A histidine on a helix of the target, a nitroreductase from Gammaproteobacteria, marked the site. It offered both a flat ring for packing and nitrogens for hydrogen bonding, with a leucine one turn away and lysines nearby.

Target sequence: MAGHLPDGKSRNLRALAERIRSRRTTNLFLKQEVSKDLVLEAIELARWAPNHHLTEPWHFYLLGDKMKAASVELIRAIVTENKTAELGEHKAKSAAAVPGWLLVTCTRSDDELREREDYASCCCAVQNILLYLSEAGVASKWTTGLITRDQRFFELLGIDESEEYVVSLIWYGYPKILPTQSRKDVSEIVTETD

Starting minibinder, 79 residues: SKDLSEEEMEELQEFLDELEELYDDFKKADTSEDRKKYFSKALALFKKVEKIFPGSDSETKLRFAQLFDQMLDDYLDLN

Modelled complex:
């Protein structure tokens, strides 16, 4: 482990940078359940996302075992309807293996600017959750699959689509494997101006 | 993991390389029909790997499974 600090960087700053870089999406989880207390801590921290006008537009649905099972069956049905029964069975099995399901929604607004800003706040809240879970060794996937847009899912959860909409279905658990990833060189995405 | 021979590990790595190529071709494809074709090949490859290496916990097989699931999710998003 080569561990010398860069000039001008504190140990805390480097630890935060490593936390941000090491949070990786995975879709393969161990069966071990994640403590409910840990997830509630992550949700408490989500509320500290930047939020113009303090609208607090986020809502959190923590799915229990019965709701997970019903949702897995809905995924099977949706994929079968849109592709094949074979793929429906495969996706249902992989979804059933995910221990944690957390749905994040955003309150609708009649004001387009307010709603766009509220959505951005909810995305920041989701990122806070993902980073906190990652610090505890819990990996995640921000899913936006067909189920998150299916009216049957909203009915199952008692969600009124006129009042709120899905931001993310977060799948979480202890990872079987974390992928590596690379990003473009910073020079390709920075323009300095005066 | 179950003890895979060197030959088995090499074979599994070749399957992973093949899946990586299929996924690259899938992402570059110009038509929905070509994407479906590449996915169908990936599904056949996935079934073959599951039959040859059932229950293996090797890192290479986990990477294969992870890549296939990623490709499957992209495929499920197609019209």
């Amino acid at each position: 482990m080569a561990g010398h600090l860069p000039d001008g960087k504190s140990r805390n700053l480097r630890a935060l940078a490593e936390r941000i870089r090491s949070r990786r999406t995975t879709n393969l989880f161990l069966k071990q359940e994640v403590s409910k207390d840990l997830v509630l801590e992550a949700i408490e921290l989500a509320r500290w996302a930047p939020n113009h006008h303090l609208t607090e537009p986020w809502h959190f649905y923590l799915l229990g075992d019965k709701m997970k099972a019903a949702s897995v069956e809905l995924i099977r049905a949706i994929v079968t309807e849109n592709k094949t029964a074979e793929l429906g069975e495969h996706k249902a099995k992989s979804a059933a293996a995910v221990p944690g399901w957390l749905l994040v929604t955003c309150t609708r607004s009649d004001d387009e600017l307010r709603e766009r800003e509220d959505y951005a706040s909810c995305c920041c809240a989701v990122q806070n959750i993902l980073l906190y879970l990652s610090e505890a060794g819990v990996a995640s996937k921000w899913t936006t699959g067909l189920i998150t847009r299916d009216q049957r899912f909203f009915e199952l959860l008692g969600i009124d689509e006129s009042e709120e909409y899905v931001v993310s279905l977060i799948w979480y658990g202890y990872p079987k494997i974390l992928p590596t990833q690379s990003r473009k060189d910073v020079s390709e995405i920075v323009t300095e101006t005066d | 993991s179950k003890d895979l021979s060197e030959e088995e590990m090499e074979e599994l790595q070749e399957f992973l390389d093949e899946l990586e190529e299929l996924y690259d071709d899938f992402k570059k494809a110009d038509t929905s029909e070509d994407r479906k074709k590449y996915f169908s090949k990936a599904l056949a490859l996935f079934k073959k790997v599951e039959k040859i290496f059932p229950g293996s916990d090797s890192e290479t097989k986990l990477r294969f499974a992870q890549l296939f699931d990623q490709m499957l999710d992209d495929y499920l998003d197609l019209n």

All structures were predicted, and each binding outcome was computed from them rather than measured. At the start, binder F46, F68 and D69 met that histidine, target H90. The binder's second helix lay against target E86, L87 and H90, while its third also reached the loops around target T26 and I177.

The first design was L43I+Q66R+Y75I. L43 had touched target L87, Q66 had hydrogen-bonded to target T26 and met L28 and P179, and Y75 had lain against target K83 and L87. With these swaps, the modelled binder held the target far less firmly. It could not be placed reliably, leaving no contacts to explain the loss.

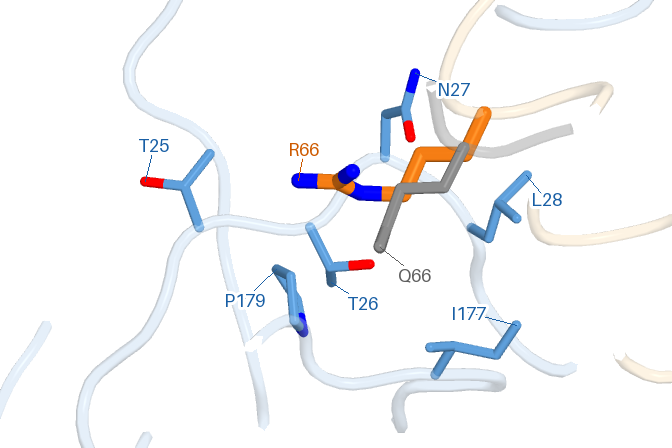
Q66R near target T26, L28 and P179, with the old side chain gray, the new one orange and target residues blue. These views use one predicted model apiece and draw its polar contacts as dashes; only those that persist from model to model count as bonds in the text.

In D69L+L72I+Y75M, D69 had hydrogen-bonded to target H90, L72 had grazed target L87 and H90, and Y75 had covered target K83 and L87. According to the prediction, this variant bound worse than the running best. L69 moved against target N27 and L28, I72 met target H90, and M75 only brushed target K83. Leucine's side chain cannot hydrogen-bond, a plausible cost alongside the lost tyrosine packing.

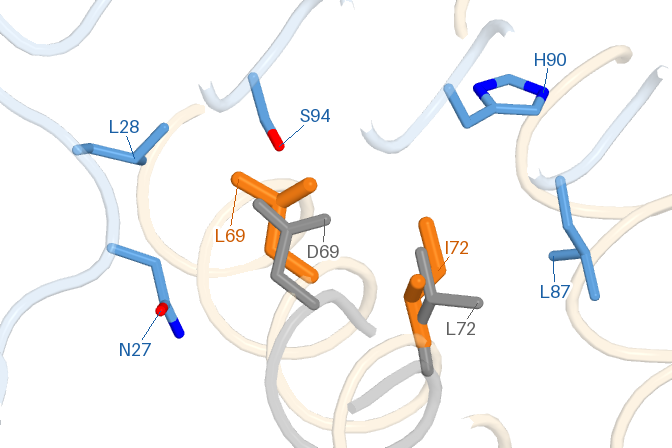
D69L+L72I near target N27, L28, L87 and H90.

Next came L43S+Q66F+L72M, where L43 had touched target L87, Q66 had bonded to target T26, and L72 had skimmed target L87 and H90. Binding dropped, per the model. S43 made no lasting contact, F66 leaned on target T26 and P179 without the hydrogen bond, and M72 reached target H90. The new packing apparently did not repay what was lost.

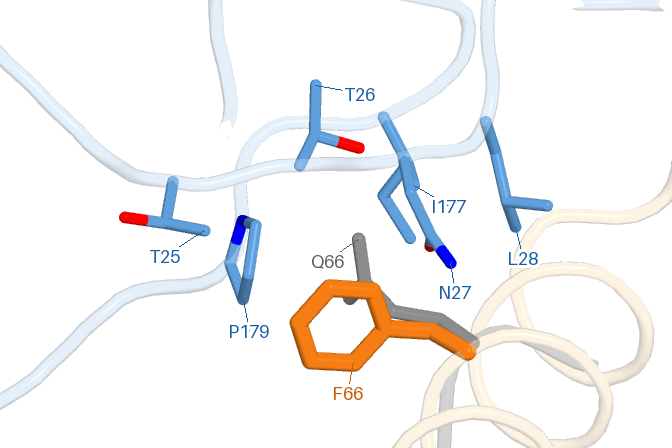
Q66F near target T26 and P179.

Q66N shortened the amide that had bonded to target T26 and touched L28 and P179. The predicted outcome was a gain in binding, and this became the running best. N66 hydrogen-bonded with both the backbone and side chain of target N27, using its own backbone too, and rested against target L28 and I177. Being one carbon shorter probably put its donor and acceptor at the right distance from this loop.

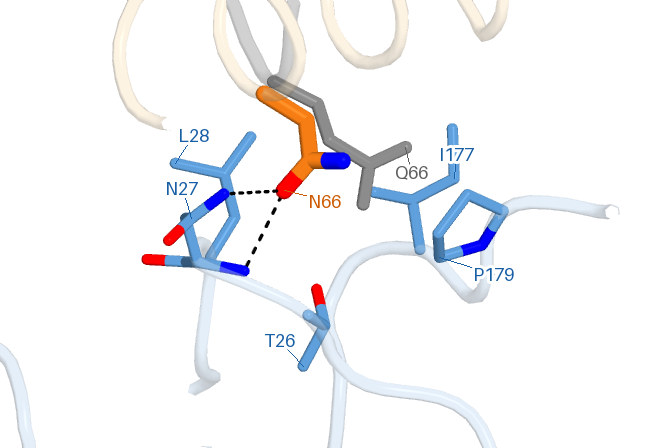
Q66N near target T26, N27, L28 and I177.

On that background came F46S+L72Q+L76Y. F46 had rested on target H90, L72 now on target L87 and H90, and L76 on target V79, K83 and K91. The binder was predicted to hold the target much less firmly. Q72 bonded to target H90 and Y76's backbone to target K83, but S46 lost contact. Binder F39 and L43 left target L87, and binder K47 lost its salt bridge to target E86, suggesting that the second helix had loosened.

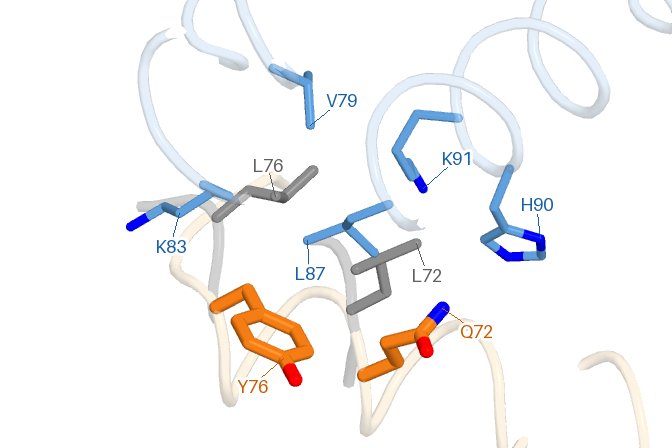
L72Q+L76Y near target V79, K83, L87, H90 and K91.

F46I+D69G+L72F changed three neighbours of target H90: F46 and L72 had pressed against it, and D69 had bonded to it while touching target N27. The variant was computed to bind far worse than the running best. The binder shifted, I46 lost contact, G69 scarcely reached target N27, and F72 spread across target L87, H90 and K91. Losing both a ring and a hydrogen bond at the histidine may have mattered, as may the bulk of F72.

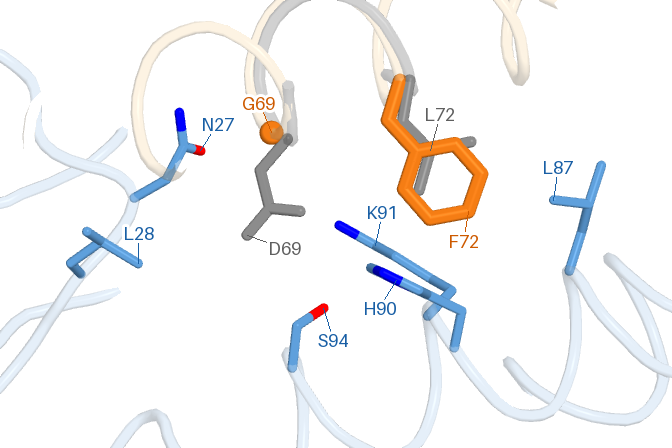
D69G+L72F near target N27, L87, H90 and K91.

In L43Y+L62Y+L76H, the leucines had touched, respectively, target L87, target L28 and I177, and target V79, K83 and K91. Modelled binding fell steeply. Y43 added a hydrogen bond to target E86, Y62 met target K176 and I177 but left L28, and H76 lay against target V79 and L146. A polar ring may fit that greasy spot poorly, though no swap was isolated.

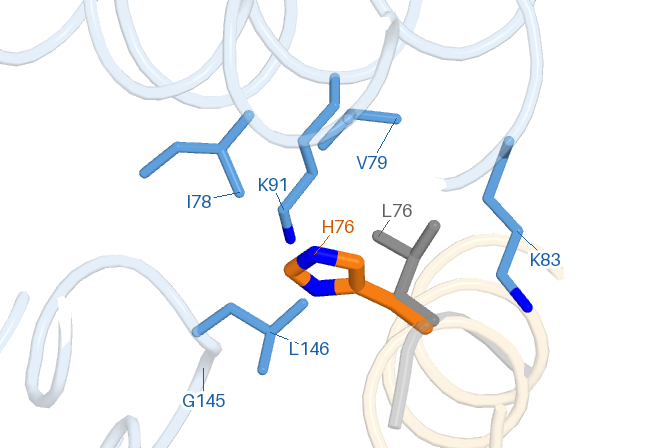
L76H near target V79, K83, K91 and L146.

D77E lengthened an acid that had grazed target G145 and R149. The computed outcome was no real change in binding. E77 only brushed target T144 and G145, so the extra reach apparently found no firm partner.

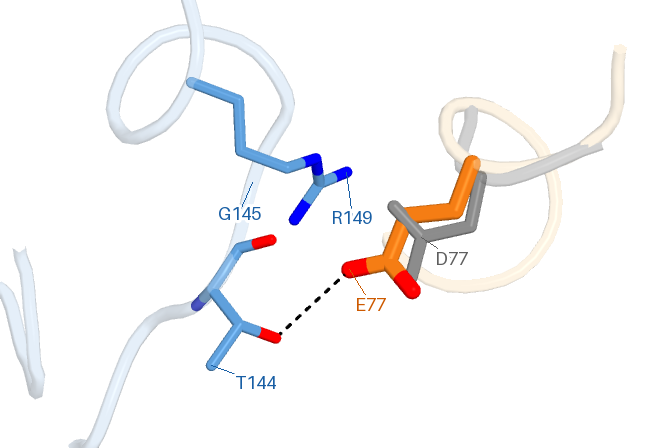
D77E near target T144, G145 and R149.

Y75I, alone this time, replaced the ring lying against target K83 and L87. With it, the modelled binder held the target less firmly. I75 hardly reached target K83 and missed L87, as methionine had. The broad ring probably spans the lysine's carbon chain and the leucine in a way neither replacement could.

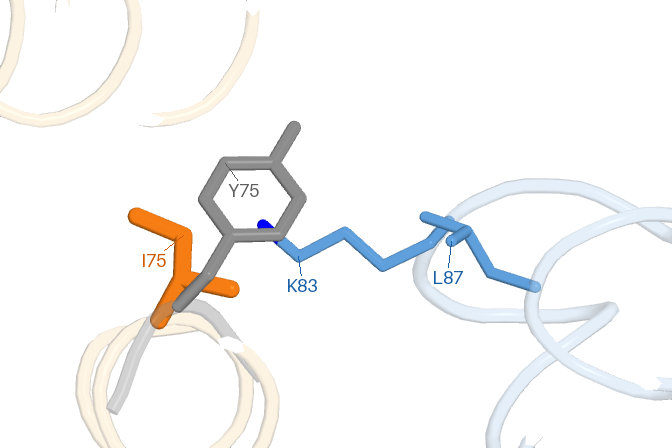
Y75I near target K83 and L87.

L76I reshaped the side chain touching target V79, K83 and K91. According to the prediction, it bound no differently from the running best. I76 traded target K83 for L146, while binder Y75 gained a backbone hydrogen bond to target K83. Similar size and greasiness likely made it an even exchange.

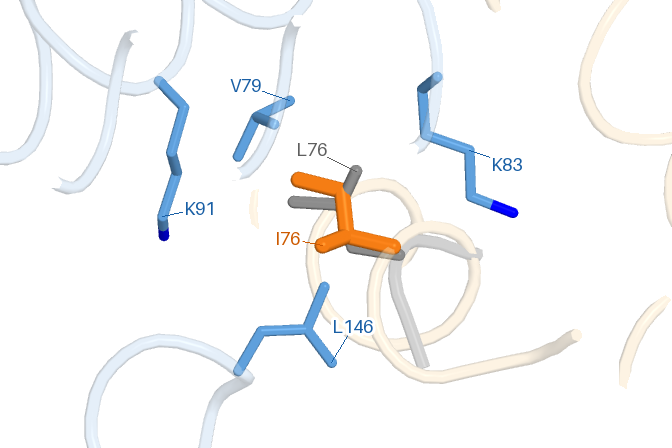
L76I near target V79, K83, K91 and L146.

I52L altered a second-helix residue with no consistent target contact. Binding held steady, per the model. L52 also stayed clear of the target, presumably leaving the interface undisturbed.

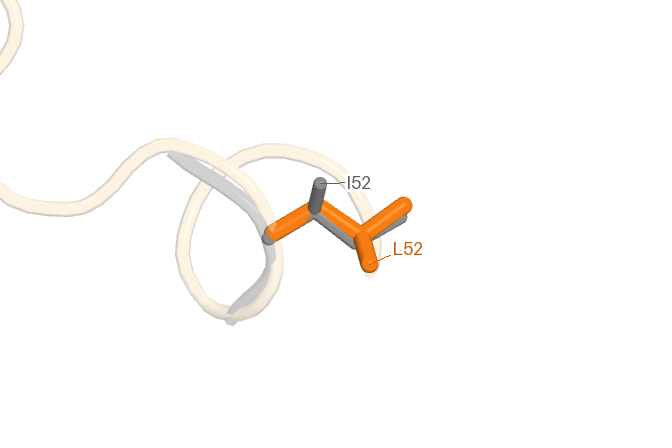
I52L, with no target residue close enough to draw.

In A65D+D69E+Q70N, A65 had grazed target L28, D69 had touched target N27 and bonded to H90, and Q70 had brushed target N27. The result was a predicted gain in binding, and this became the running best. D65 stayed marginal, E69 kept the aspartate's contacts, and N70 hydrogen-bonded to target N27. Binder L62 picked up target K176, while binder N66 settled against target N27 and left I177. The added bond was a plausible cause, but the swaps were not separated.

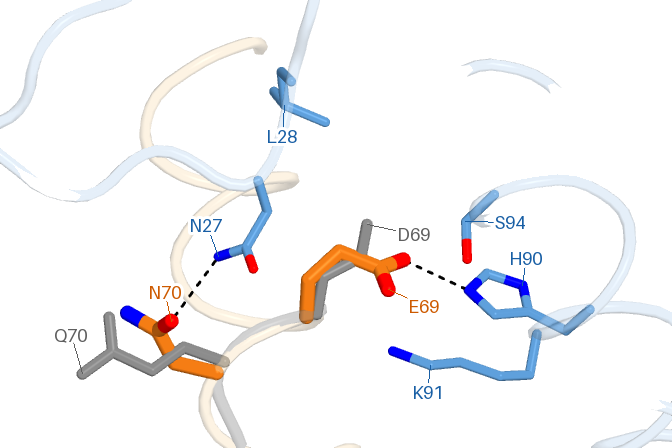
D69E+Q70N near target N27, L28 and H90.

L43F+R63A+D65V followed on the new background. L43 had touched target L87, R63 had lain along target I177, and D65 had skimmed target L28. The binder was expected to hold the target about as firmly. F43 covered target E86 and L87 and V65 met target L28, but A63 nearly lost target I177 and binder L72 left target H90. Gains and losses may have cancelled.

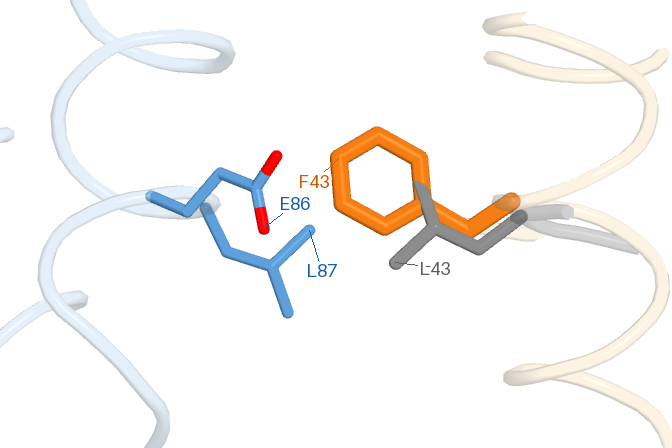
L43F near target E86 and L87.

L76I was tried again, with L76 now touching target V79 and K91. The prediction had it binding on a par with the running best. I76 again added target L146, and binder Y75's backbone bonded to target K83. Either isomer seemed to fill the space.

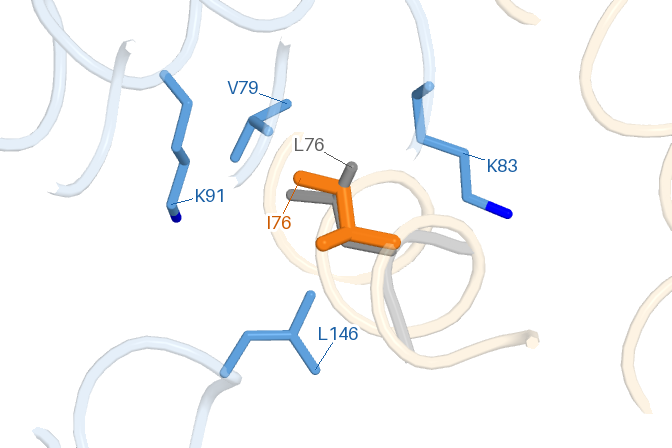
L76I near target V79, K91 and L146.

D77E also returned, with D77 still at the fringe of target G145 and R149. Modelled binding stayed level. E77 merely grazed target T144, probably too lightly to matter.

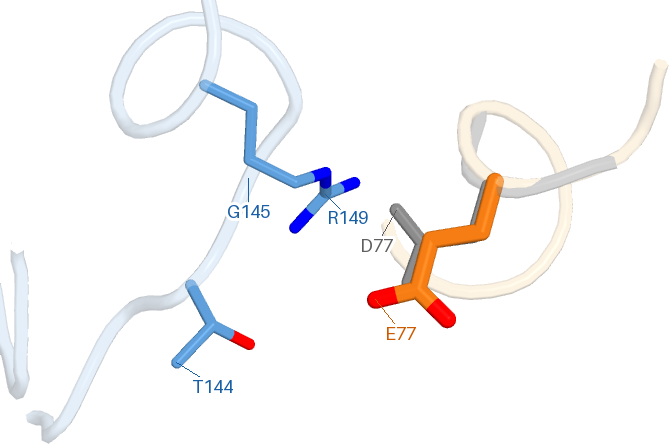
D77E near target T144, G145 and R149.

In S56A+R63A+D77E, loop residue S56 had no lasting contact, R63 had touched target I177, and D77 had brushed target G145 and R149. The outcome was no real change in predicted binding. A56 stayed away, A63 only skimmed target I177 as binder N66 regained it, and E77 formed a salt bridge with target R149. Such a bridge at the rim may be worth little, since water competes for both charges.

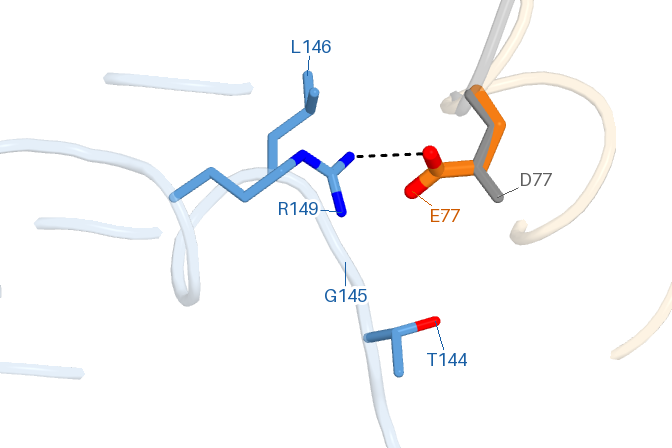
D77E near target G145, L146 and R149.

M9A trimmed a first-helix residue that had not engaged the target. The modelled binder held on just as firmly. A9 made no regular contact either, which likely explained the indifference.

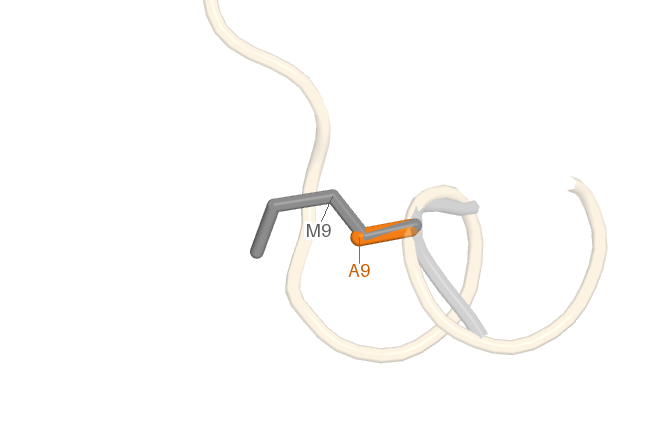
M9A, with no target residue close enough to draw.

L43F, on its own, enlarged the side chain resting on target L87. According to the prediction, it bound no differently from the running best. F43 added target E86 while binder L72 again lost target H90, so the ring seemed to redistribute packing rather than improve it.

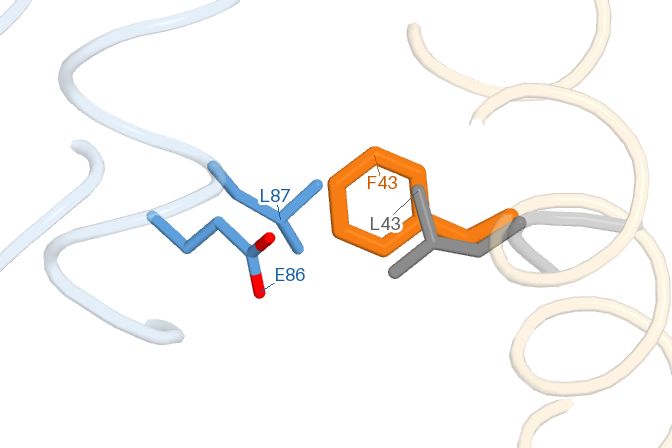
L43F near target E86 and L87.

The best design overall carried A65D+Q66N+D69E+Q70N. It was predicted to bind far better than the start, with a confidently modelled interface.

Final sequence: SKDLSEEEMEELQEFLDELEELYDDFKKADTSEDRKKYFSKALALFKKVEKIFPGSDSETKLRFDNLFENMLDDYLDLN

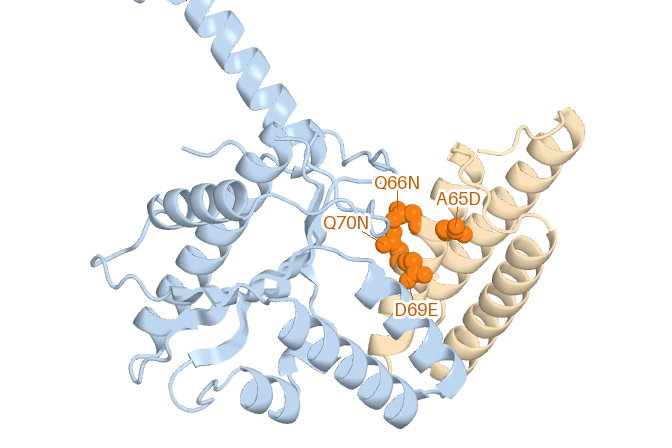
The whole final complex, with the target pale blue, the binder pale orange and the side chains that differ from the start as orange spheres.

For this target, the predictions favored short amides facing its N27 loop: asparagine at binder 66, the only gain traced to a single swap, and possibly at 70. Around target H90 they favored an acid at binder 69 with F46, F68 and L72, although swaps there always came in groups. Target L87 and K83 were best served by the ring of binder Y75, with F39 and either leucine or phenylalanine at 43, while leucine or isoleucine at 76 suited target V79 and K91. The best design also kept binder L62 against target L28 and I177, and salt bridges from binder K47 to target E86 and from binder D73 to target K91 and K141.

The predictions argued against replacing binder Y75 with an aliphatic side chain. Less certainly, since these came only in combinations, they disfavored removing the ring at 46 or the acid at 69, bulky residues at 66, and polar rings at 76. The swaps tried at binder 9, 52, 56, 63 and 77 came with little change in predicted binding.